# Nanobody edits against a MazG-like NTP pyrophosphohydrolase domain

The starting design is a 121-residue nanobody (VHH) that lies across helices and loops of its target, an NTP pyrophosphohydrolase MazG-like domain-containing protein. All structures and effects described here are predictions, and none comes from a binding measurement.

Target sequence: MIRHLIDDVIVWFHERNIAKGNGDGQVKKLLEEVYEFQEAHQNHNDFEAKDGIGDIMVVLIGYCLQRGWTIEECLQQAYDEIKTREGHVNDEGIFVKECKDGQCKI

Starting nanobody: QVQLQESGGGLVQAGGSLRLSCAASGRISSFATIGWYRQAPGKERELVATILKVGRPVYADSVRGRFTIARDNAKNTVYLQMNSLNPEDTAVYYCNALQLTEGGDSVDEYWGQGTQVTVSS

In silico complex, binder last:
């Protein structure tokens, strides 16, 4: 199901003639969408926050398309990195990885 | 400069099949996308199917389950197998490719000349 939605977004980019690009415009749009999402979260606006998550996903799919990638391969790469990552949760509820001998990763 | 040449169009009865080919003068494995658009008289050009660089096919809803796109990197050719054709599939079919330039600064777009597919009832 999610794969068909990703494909529909890819088709949407092609039909609006915005599949051709080098990614620069999508990065700029991403920053705008993240800001809008942050405001929705801060204002406790669940409808706008869900819309913001969706809009961010559309931009990410479009960026991958323009680079000749798939969003699923990018997610797989990230998951392969984190699945064995050790760490703890800090006072802000954010996972913090452990550093060993200068081998800190994002 | 890449050139795209379509072939395989023609006249077919409803329920029939056709296979389109798009031969490229460059290496098709380097394209960000390569695939097919179509344009019926009086309508806007629309995506039919495309193959992403990693080899993953993407289909428009109207053709999903009936059409299959495949890439042959050794022959630098992309195929569109069209099954269960109906009169609404009648259109000029265009091969299209997008290629990110060296260094990633811009994108080149290439179009074929088009091949007519006519589905009679």
């Amino acid at each position: 199901m999610i794969r068909h939605l990703i494909d529909d977004v890819i088709v949407w980019f092609h039909e609006r003639n915005i599949a051709k690009g080098n990614g620069d415009g999508q990065v700029k749009k991403l920053l705008e969408e993240v800001y809008e999402f942050q405001e929705a979260h801060q204002n406790h606006n669940d409808f706008e926050a869900k819309d913001g998550i969706g809009d961010i996903m559309v931009v990410l799919i479009g960026y991958c398309l323009q680079r000749g990638w798939t969003i699923e391969e990018c997610l797989q790469q990230a998951y392969d990195e984190i699945k064995t990552r050790e760490g703890h949760v800090n006072d802000e509820g954010i996972f913090v990885k452990e550093c060993k001998d200068g081998q800190c990763k994002i | 400069q890449v050139q795209l040449q379509e072939s395989g169009g023609g006249l077919v009865q409803a329920g029939g099949s056709l296979r389109l080919s798009c031969a490229a003068s460059g290496r098709i494995s380097s394209f960000a996308t390569i695939g097919w658009y179509r344009q019926a008289p009086g309508k806007e050009r629309e995506l039919v199917a495309t193959i992403l660089k990693v080899g993953r096919p993407v289909y428009a809803d109207s053709v999903r389950g009936r059409f299959t796109i495949a890439r042959d990197n050794a022959k630098n050719t992309v195929y569109l197998q069209m099954n269960s054709l109906n009169p609404e599939d009648t259109a000029v079919y265009y091969c299209n490719a997008l290629q990110l330039t060296e260094g990633g600064d811009s994108v080149d777009e290439y179009w074929g000349q088009g091949t007519q597919v006519t589905v009679s009832s």

Residues are numbered sequentially along each chain, with no antibody numbering scheme. The nanobody's framework residues Tyr37 and Leu47 rest on target His14, while its Arg64 forms a salt bridge with target Asp8. CDR2 meets the same helix around Asp7 and Ile10, and CDR3 covers the target loop from Ala19 to Asn22. Each step edits the current lead, initially this design, and is compared with it.

## Step 1: Val107Thr

Val107Thr in CDR3 leaves predicted binding about the same and is not kept. Valine packs against target Lys20, Gly21 and Asn22. Threonine retains only the Lys20 packing but hydrogen-bonds to the Gly21 backbone, apparently an even trade.

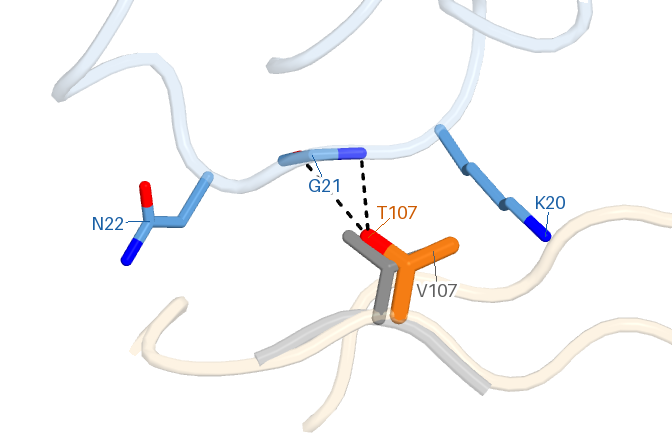
Val107Thr beside target Lys20, Gly21 and Asn22, with the old side chain gray, the new one orange and target residues blue. Dashes in these pictures mark polar contacts in a single prediction; only those that persist from model to model count as bonds in the text.

## Step 2: Arg56Tyr

With Arg56Tyr in CDR2, the design ranks about level, so the lead stays. Arginine forms salt bridges with target Asp7 and Glu72 but sits near the like-charged Arg3. Tyrosine hydrogen-bonds to Arg3 and Asp7, and nearby binder backbone bonds to target Gly68. These gains and the relief of repulsion may offset the lost salt bridges.

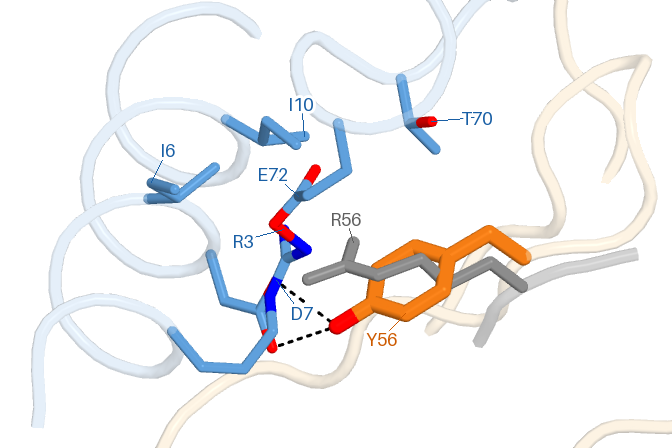
Arg56Tyr near target Arg3, Asp7, Thr70 and Glu72.

## Step 3: Ala32Lys and Arg56Tyr

Combining Ala32Lys in CDR1 with Arg56Tyr is predicted to impair binding, and both are dropped. Where alanine only grazes the target, lysine hydrogen-bonds to the backbone of Ala19, Gly21 and Gln66. Tyr56 bonds to target Asp7 but no longer reaches Arg3. Since tyrosine alone is neutral, the lysine appears costly in this setting despite its new bonds.

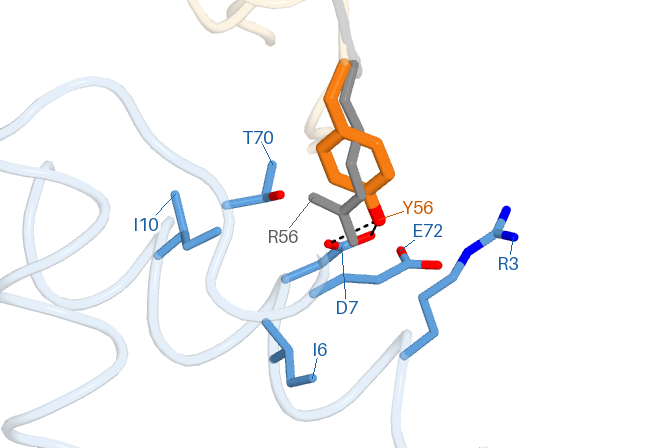
Arg56Tyr with target Arg3, Asp7, Ile10, Thr70 and Glu72.

## Step 4: Ala32Lys and Thr33Asp

The CDR1 pair Ala32Lys and Thr33Asp ranks higher and becomes the current lead. Lys32 hydrogen-bonds to the target backbone at Ala19 and Leu65, whose carbonyls suit an amino group, and packs against Gln66 and Gly68. Asp33 rests on target His14, which threonine only brushed, and binder Tyr37 gains a bond to that residue's backbone. The gain belongs to the pair, as neither edit is tried alone.

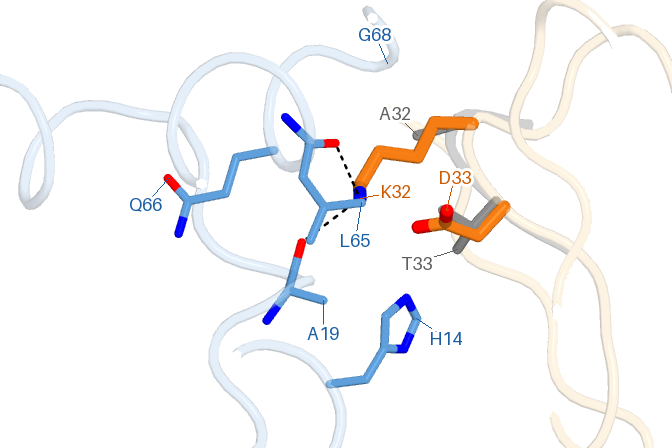
Ala32Lys and Thr33Asp among target His14, Ala19, Leu65, Gln66 and Gly68.

## Step 5: Asp33Ser

Asp33Ser is expected to give a weaker binder, so aspartate stays. The shorter, neutral serine scarcely reaches target His14, and binder Tyr37 loses its hydrogen bonds there. The carboxylate probably helps organize the polar contacts around this histidine.

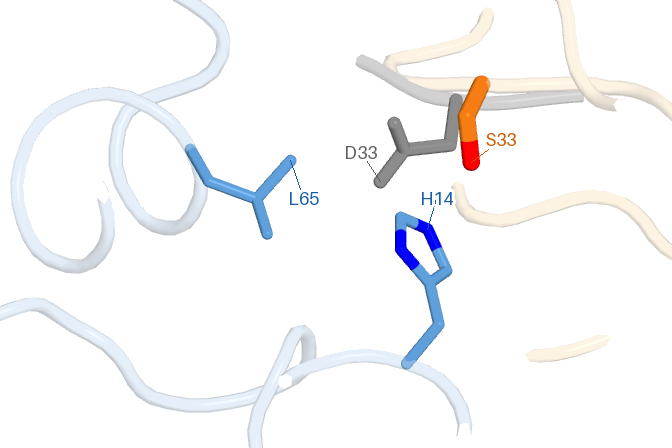
Asp33Ser next to target His14 and Leu65.

## Step 6: Asp33Asn and Val58Tyr

Asp33Asn with Val58Tyr in CDR2 ranks far lower and is discarded. The variant has no reliably predicted placement on the target. It removes the charge beside target His14 and puts a bulky ring where valine meets target Asp7 and Ile10, and either change could be responsible.

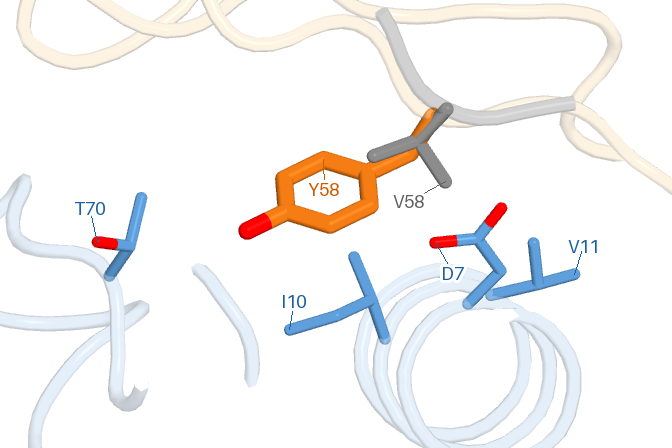
Val58Tyr by target Asp7, Ile10, Val11 and Thr70.

## Step 7: Asp33Asn and Tyr59Ser

Pairing Asp33Asn with Tyr59Ser in CDR2 is predicted to impair binding, leaving the lead unchanged. Position 59 only skims target Asp7 and Val11 with either residue. Asn33 largely loses touch with target His14, and binder Tyr37 loses its bond to the His14 backbone. The resemblance to Asp33Ser suggests that charge matters at 33, though the second edit may contribute.

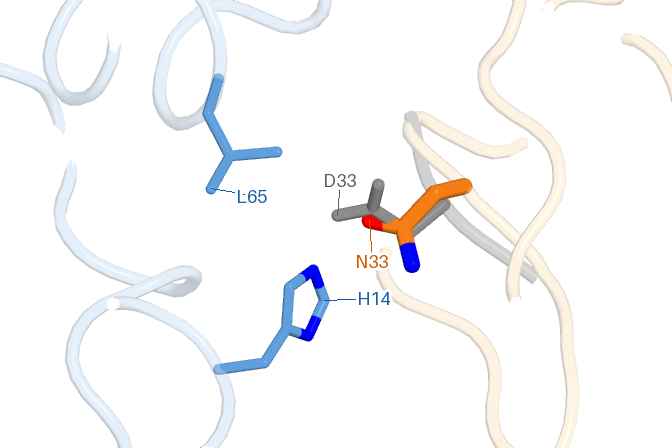
Asp33Asn alongside target His14 and Leu65.

## Step 8: Leu52Phe

Leu52Phe in CDR2 is predicted to improve binding and is carried forward. Leucine hardly reaches the target, whereas phenylalanine packs against Ile10, Leu65, Gly68, Trp69 and Thr70. The ring seems to fill a largely hydrophobic hollow. Binder Tyr59 also gains a backbone hydrogen bond to target Asp7, although Asp33 and Arg56 each give up some packing.

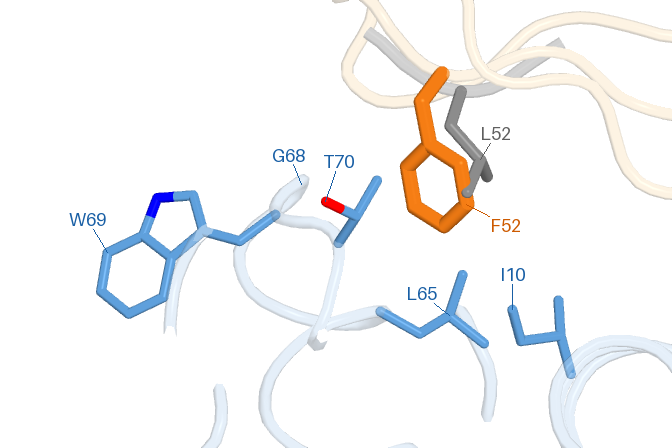
Leu52Phe among target Ile10, Leu65, Gly68, Trp69 and Thr70.

## Step 9: Phe52Val and Leu98Asp

A much weaker binder is expected from Phe52Val with Leu98Asp in CDR3, and neither is kept. No dependable complex emerges. Valine is probably too short for the hollow, and aspartate replaces a nonpolar group lying on target Ala19 and Lys20, but their effects cannot be separated.

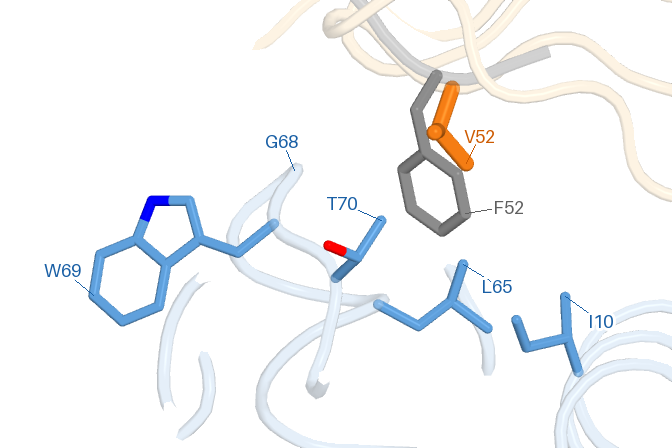
Phe52Val facing target Ile10, Leu65, Gly68, Trp69 and Thr70.

## Step 10: Val58Asn and Glu109Trp

Val58Asn with Glu109Trp in CDR3 ranks far below the lead and is set aside. Its position on the target is uncertain. Asparagine brings a polar amide to valine's site beside target Ile10, while tryptophan cannot reproduce glutamate's salt bridge with target Lys20. Both are plausible costs.

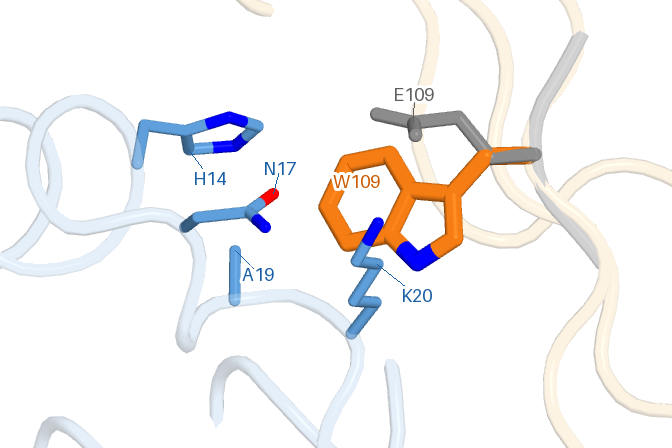
Glu109Trp, laid onto the earlier design's pose, near target His14, Asn17, Ala19 and Lys20.

## Step 11: Lys32Asp and Phe52Trp

Together, Lys32Asp and Phe52Trp are predicted to impair binding severely, so the lead stands. The variant finds no convincing fit. Aspartate cannot donate lysine's hydrogen bonds to the target backbone, and tryptophan may overfill the hollow, though neither explanation is tested separately.

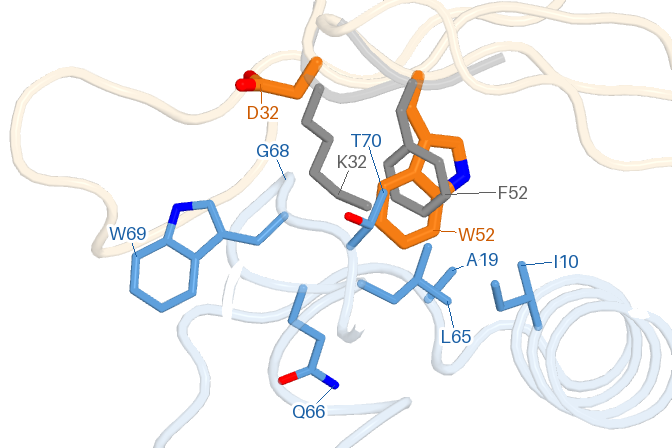
Lys32Asp and Phe52Trp with target Ile10, Ala19, Leu65, Gly68 and Trp69.

## Step 12: Val58Leu

Val58Leu ranks far lower, and valine is retained. Leucine still packs against target Asp7 and Ile10, but binder Phe52 loses contact with target Gly68 and Trp69, and binder Tyr37 loses its bond to the His14 backbone. The longer side chain may push the nanobody out of its seat, which would make shape here as important as hydrophobicity.

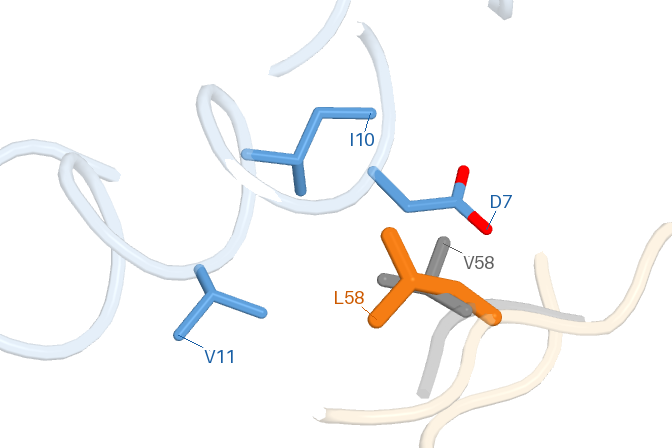
Val58Leu against target Asp7, Ile10 and Val11.

## Step 13: Val54His and Arg56Tyr

The CDR2 edits Val54His and Arg56Tyr are expected to make a weaker binder and are not adopted. Position 54 stays at the fringe of the interface. Tyr56 again trades salt bridges for hydrogen bonds to target Arg3 and Asp7. Binder Pro57 gains a backbone bond to Arg3, while Tyr59 loses its own to Asp7. These exchanges do not clearly explain the decline.

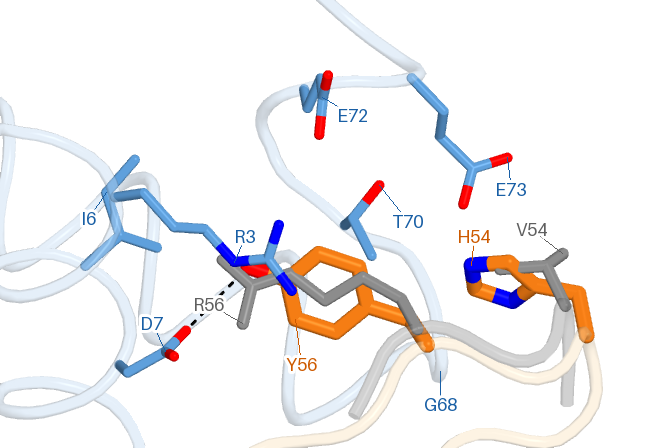
Val54His and Arg56Tyr near target Arg3, Asp7, Thr70, Glu72 and Glu73.

## Step 14: Leu98Ser and Val107Arg

With Leu98Ser and Val107Arg in CDR3, the design ranks lower, and the lead holds. Serine keeps contact with target Lys20 but gives up Ala19. Arginine adds contact with target Gly21 while bringing positive charge near Lys20. Binder Asp33, Tyr37 and Leu47 lose hydrogen bonds at target His14 and Glu15, suggesting that the disturbance spreads beyond the loop.

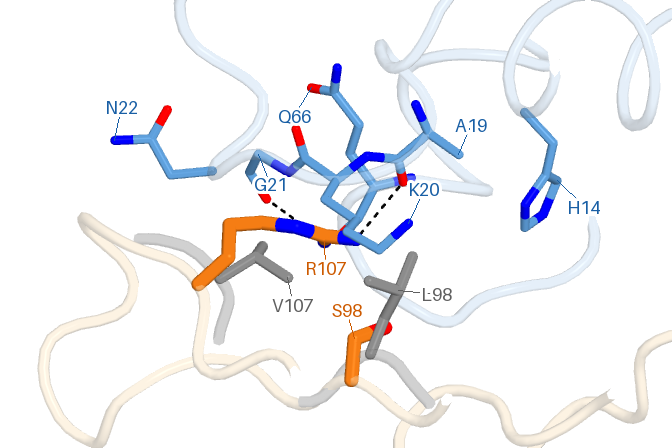
Leu98Ser and Val107Arg around target Ala19, Lys20, Gly21 and Asn22.

## Step 15: Lys32Glu and Thr50Ile

Lys32Glu with Thr50Ile in CDR2 is predicted to impair binding greatly, and both are dropped. Ile50 packs against target His14 more than threonine does. Glu32, however, keeps only the Gly68 contact and loses lysine's bonds to the target backbone. Binder Tyr37 and Tyr59 lose hydrogen bonds too. An acid facing carbonyls is a likely liability, though both acidic variants at 32 carry a second edit.

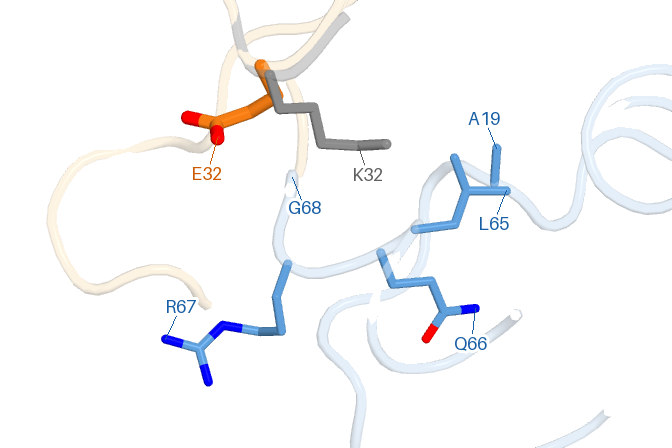
Lys32Glu beside target Ala19, Leu65, Gln66, Arg67 and Gly68.

## Step 16: Pro57Val and Leu100Ala

Pro57Val in CDR2 and Leu100Ala in CDR3 together rank lower and are left behind. Position 57 remains marginal, and alanine forfeits leucine's light touch on target Gln66 and Arg67. Binder Phe52 leaves target Gly68, and Tyr59 loses its bond to target Asp7, perhaps because proline helped hold CDR2 in shape.

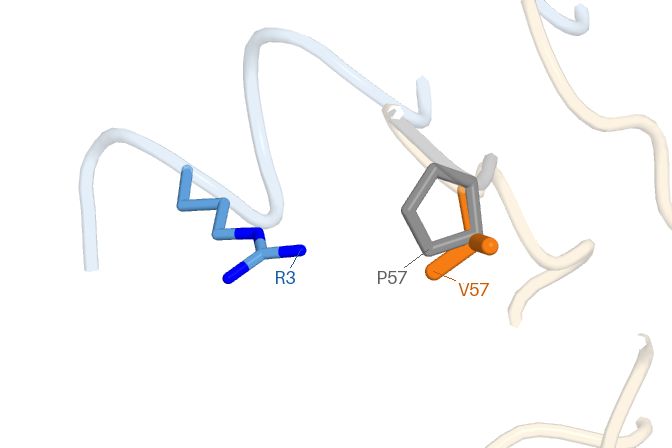
Pro57Val near target Arg3.

## Step 17: Glu109Tyr

A weaker binder is expected from Glu109Tyr, so glutamate stays. Tyrosine packs against target Lys20 but cannot form the salt bridge. With no other contact changes, this points to a preference for negative charge here.

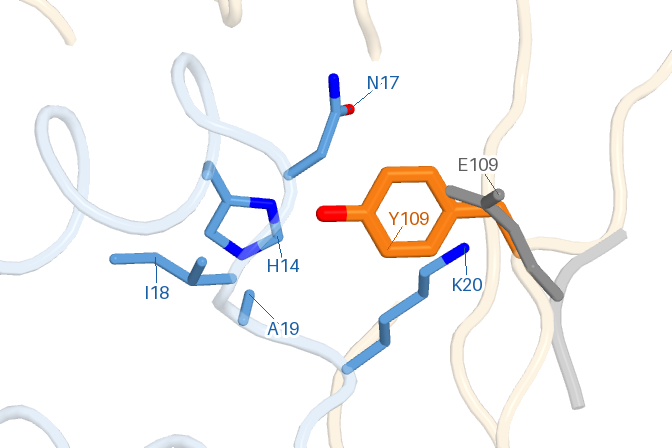
Glu109Tyr by target His14, Asn17, Ala19 and Lys20.

## Step 18: Tyr59Ile and Leu100Ile

Tyr59Ile with Leu100Ile is predicted to improve binding, making this the current lead. Ile59 preserves the hydrogen bond to target Asp7, which uses the binder's backbone. Ile100 packs against target Arg67, which leucine only grazed. That closer fit may help, but the two edits are not separated.

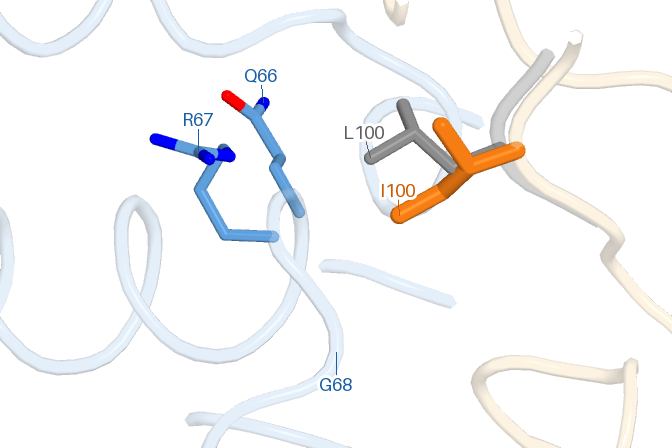
Leu100Ile next to target Gln66, Arg67 and Gly68.

## Step 19: Val58Pro and Ile59Gly

Val58Pro with Ile59Gly ranks far lower and is not kept. Its docking is too uncertain for contacts to be read. Proline beside a flexible glycine could distort the strand that packs against target Ile10 and bonds to Asp7.

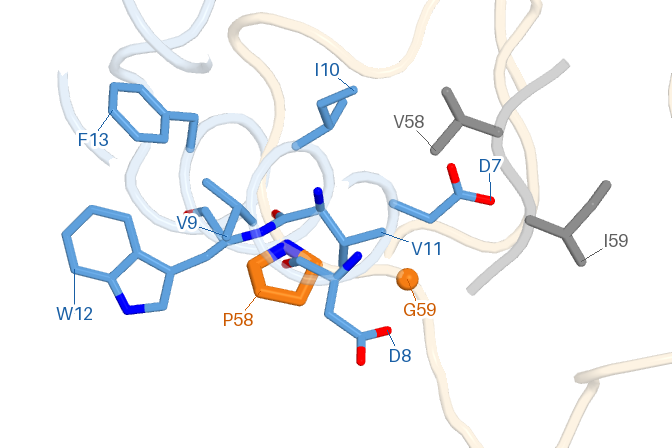
Val58Pro and Ile59Gly, laid onto the earlier design's pose, along the target from Asp7 to Phe13.

## The final design

The best design is the one from step 18, carrying Ala32Lys, Thr33Asp, Leu52Phe, Tyr59Ile and Leu100Ile. It ranks far higher than the start, and its interface is predicted with confidence.

Final nanobody: QVQLQESGGGLVQAGGSLRLSCAASGRISSFKDIGWYRQAPGKERELVATIFKVGRPVIADSVRGRFTIARDNAKNTVYLQMNSLNPEDTAVYYCNALQITEGGDSVDEYWGQGTQVTVSS

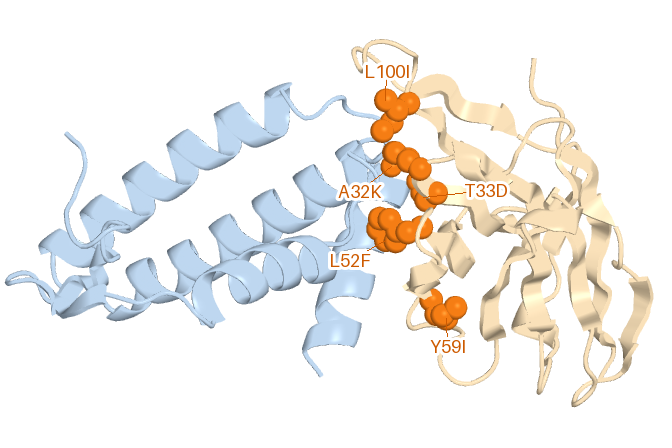
The final complex, with the target pale blue, the binder pale orange and side chains that differ from the start as orange spheres.

## What this target wants

The predictions favor phenylalanine at binder position 52, in the hollow by target Ile10, Leu65 and Trp69, and a compact valine at 58. Around target His14, they favor Asp33 supported by Tyr37 and Leu47. Alongside Asp33, Lys32 supplies hydrogen bonds to the target backbone.

At target Lys20, the favored arrangement is an acid at binder 109 with nonpolar packing from Leu98. Ile59 and Ile100 are favored as a pair. Binder Arg56 and Arg64 provide salt bridges to target Asp7, Glu72 and Asp8, though tyrosine at 56 and threonine at 107 are each tolerated in the starting design.

The clearest things to avoid are lengthening Val58 and removing the charge at 33 or 109. Acids at 32, other ring or chain sizes at 52 and polar residues at 98 also fare poorly, but only paired edits support those warnings. Throughout, added local contact counts for little when the contacts at target His14 and in the hollow loosen.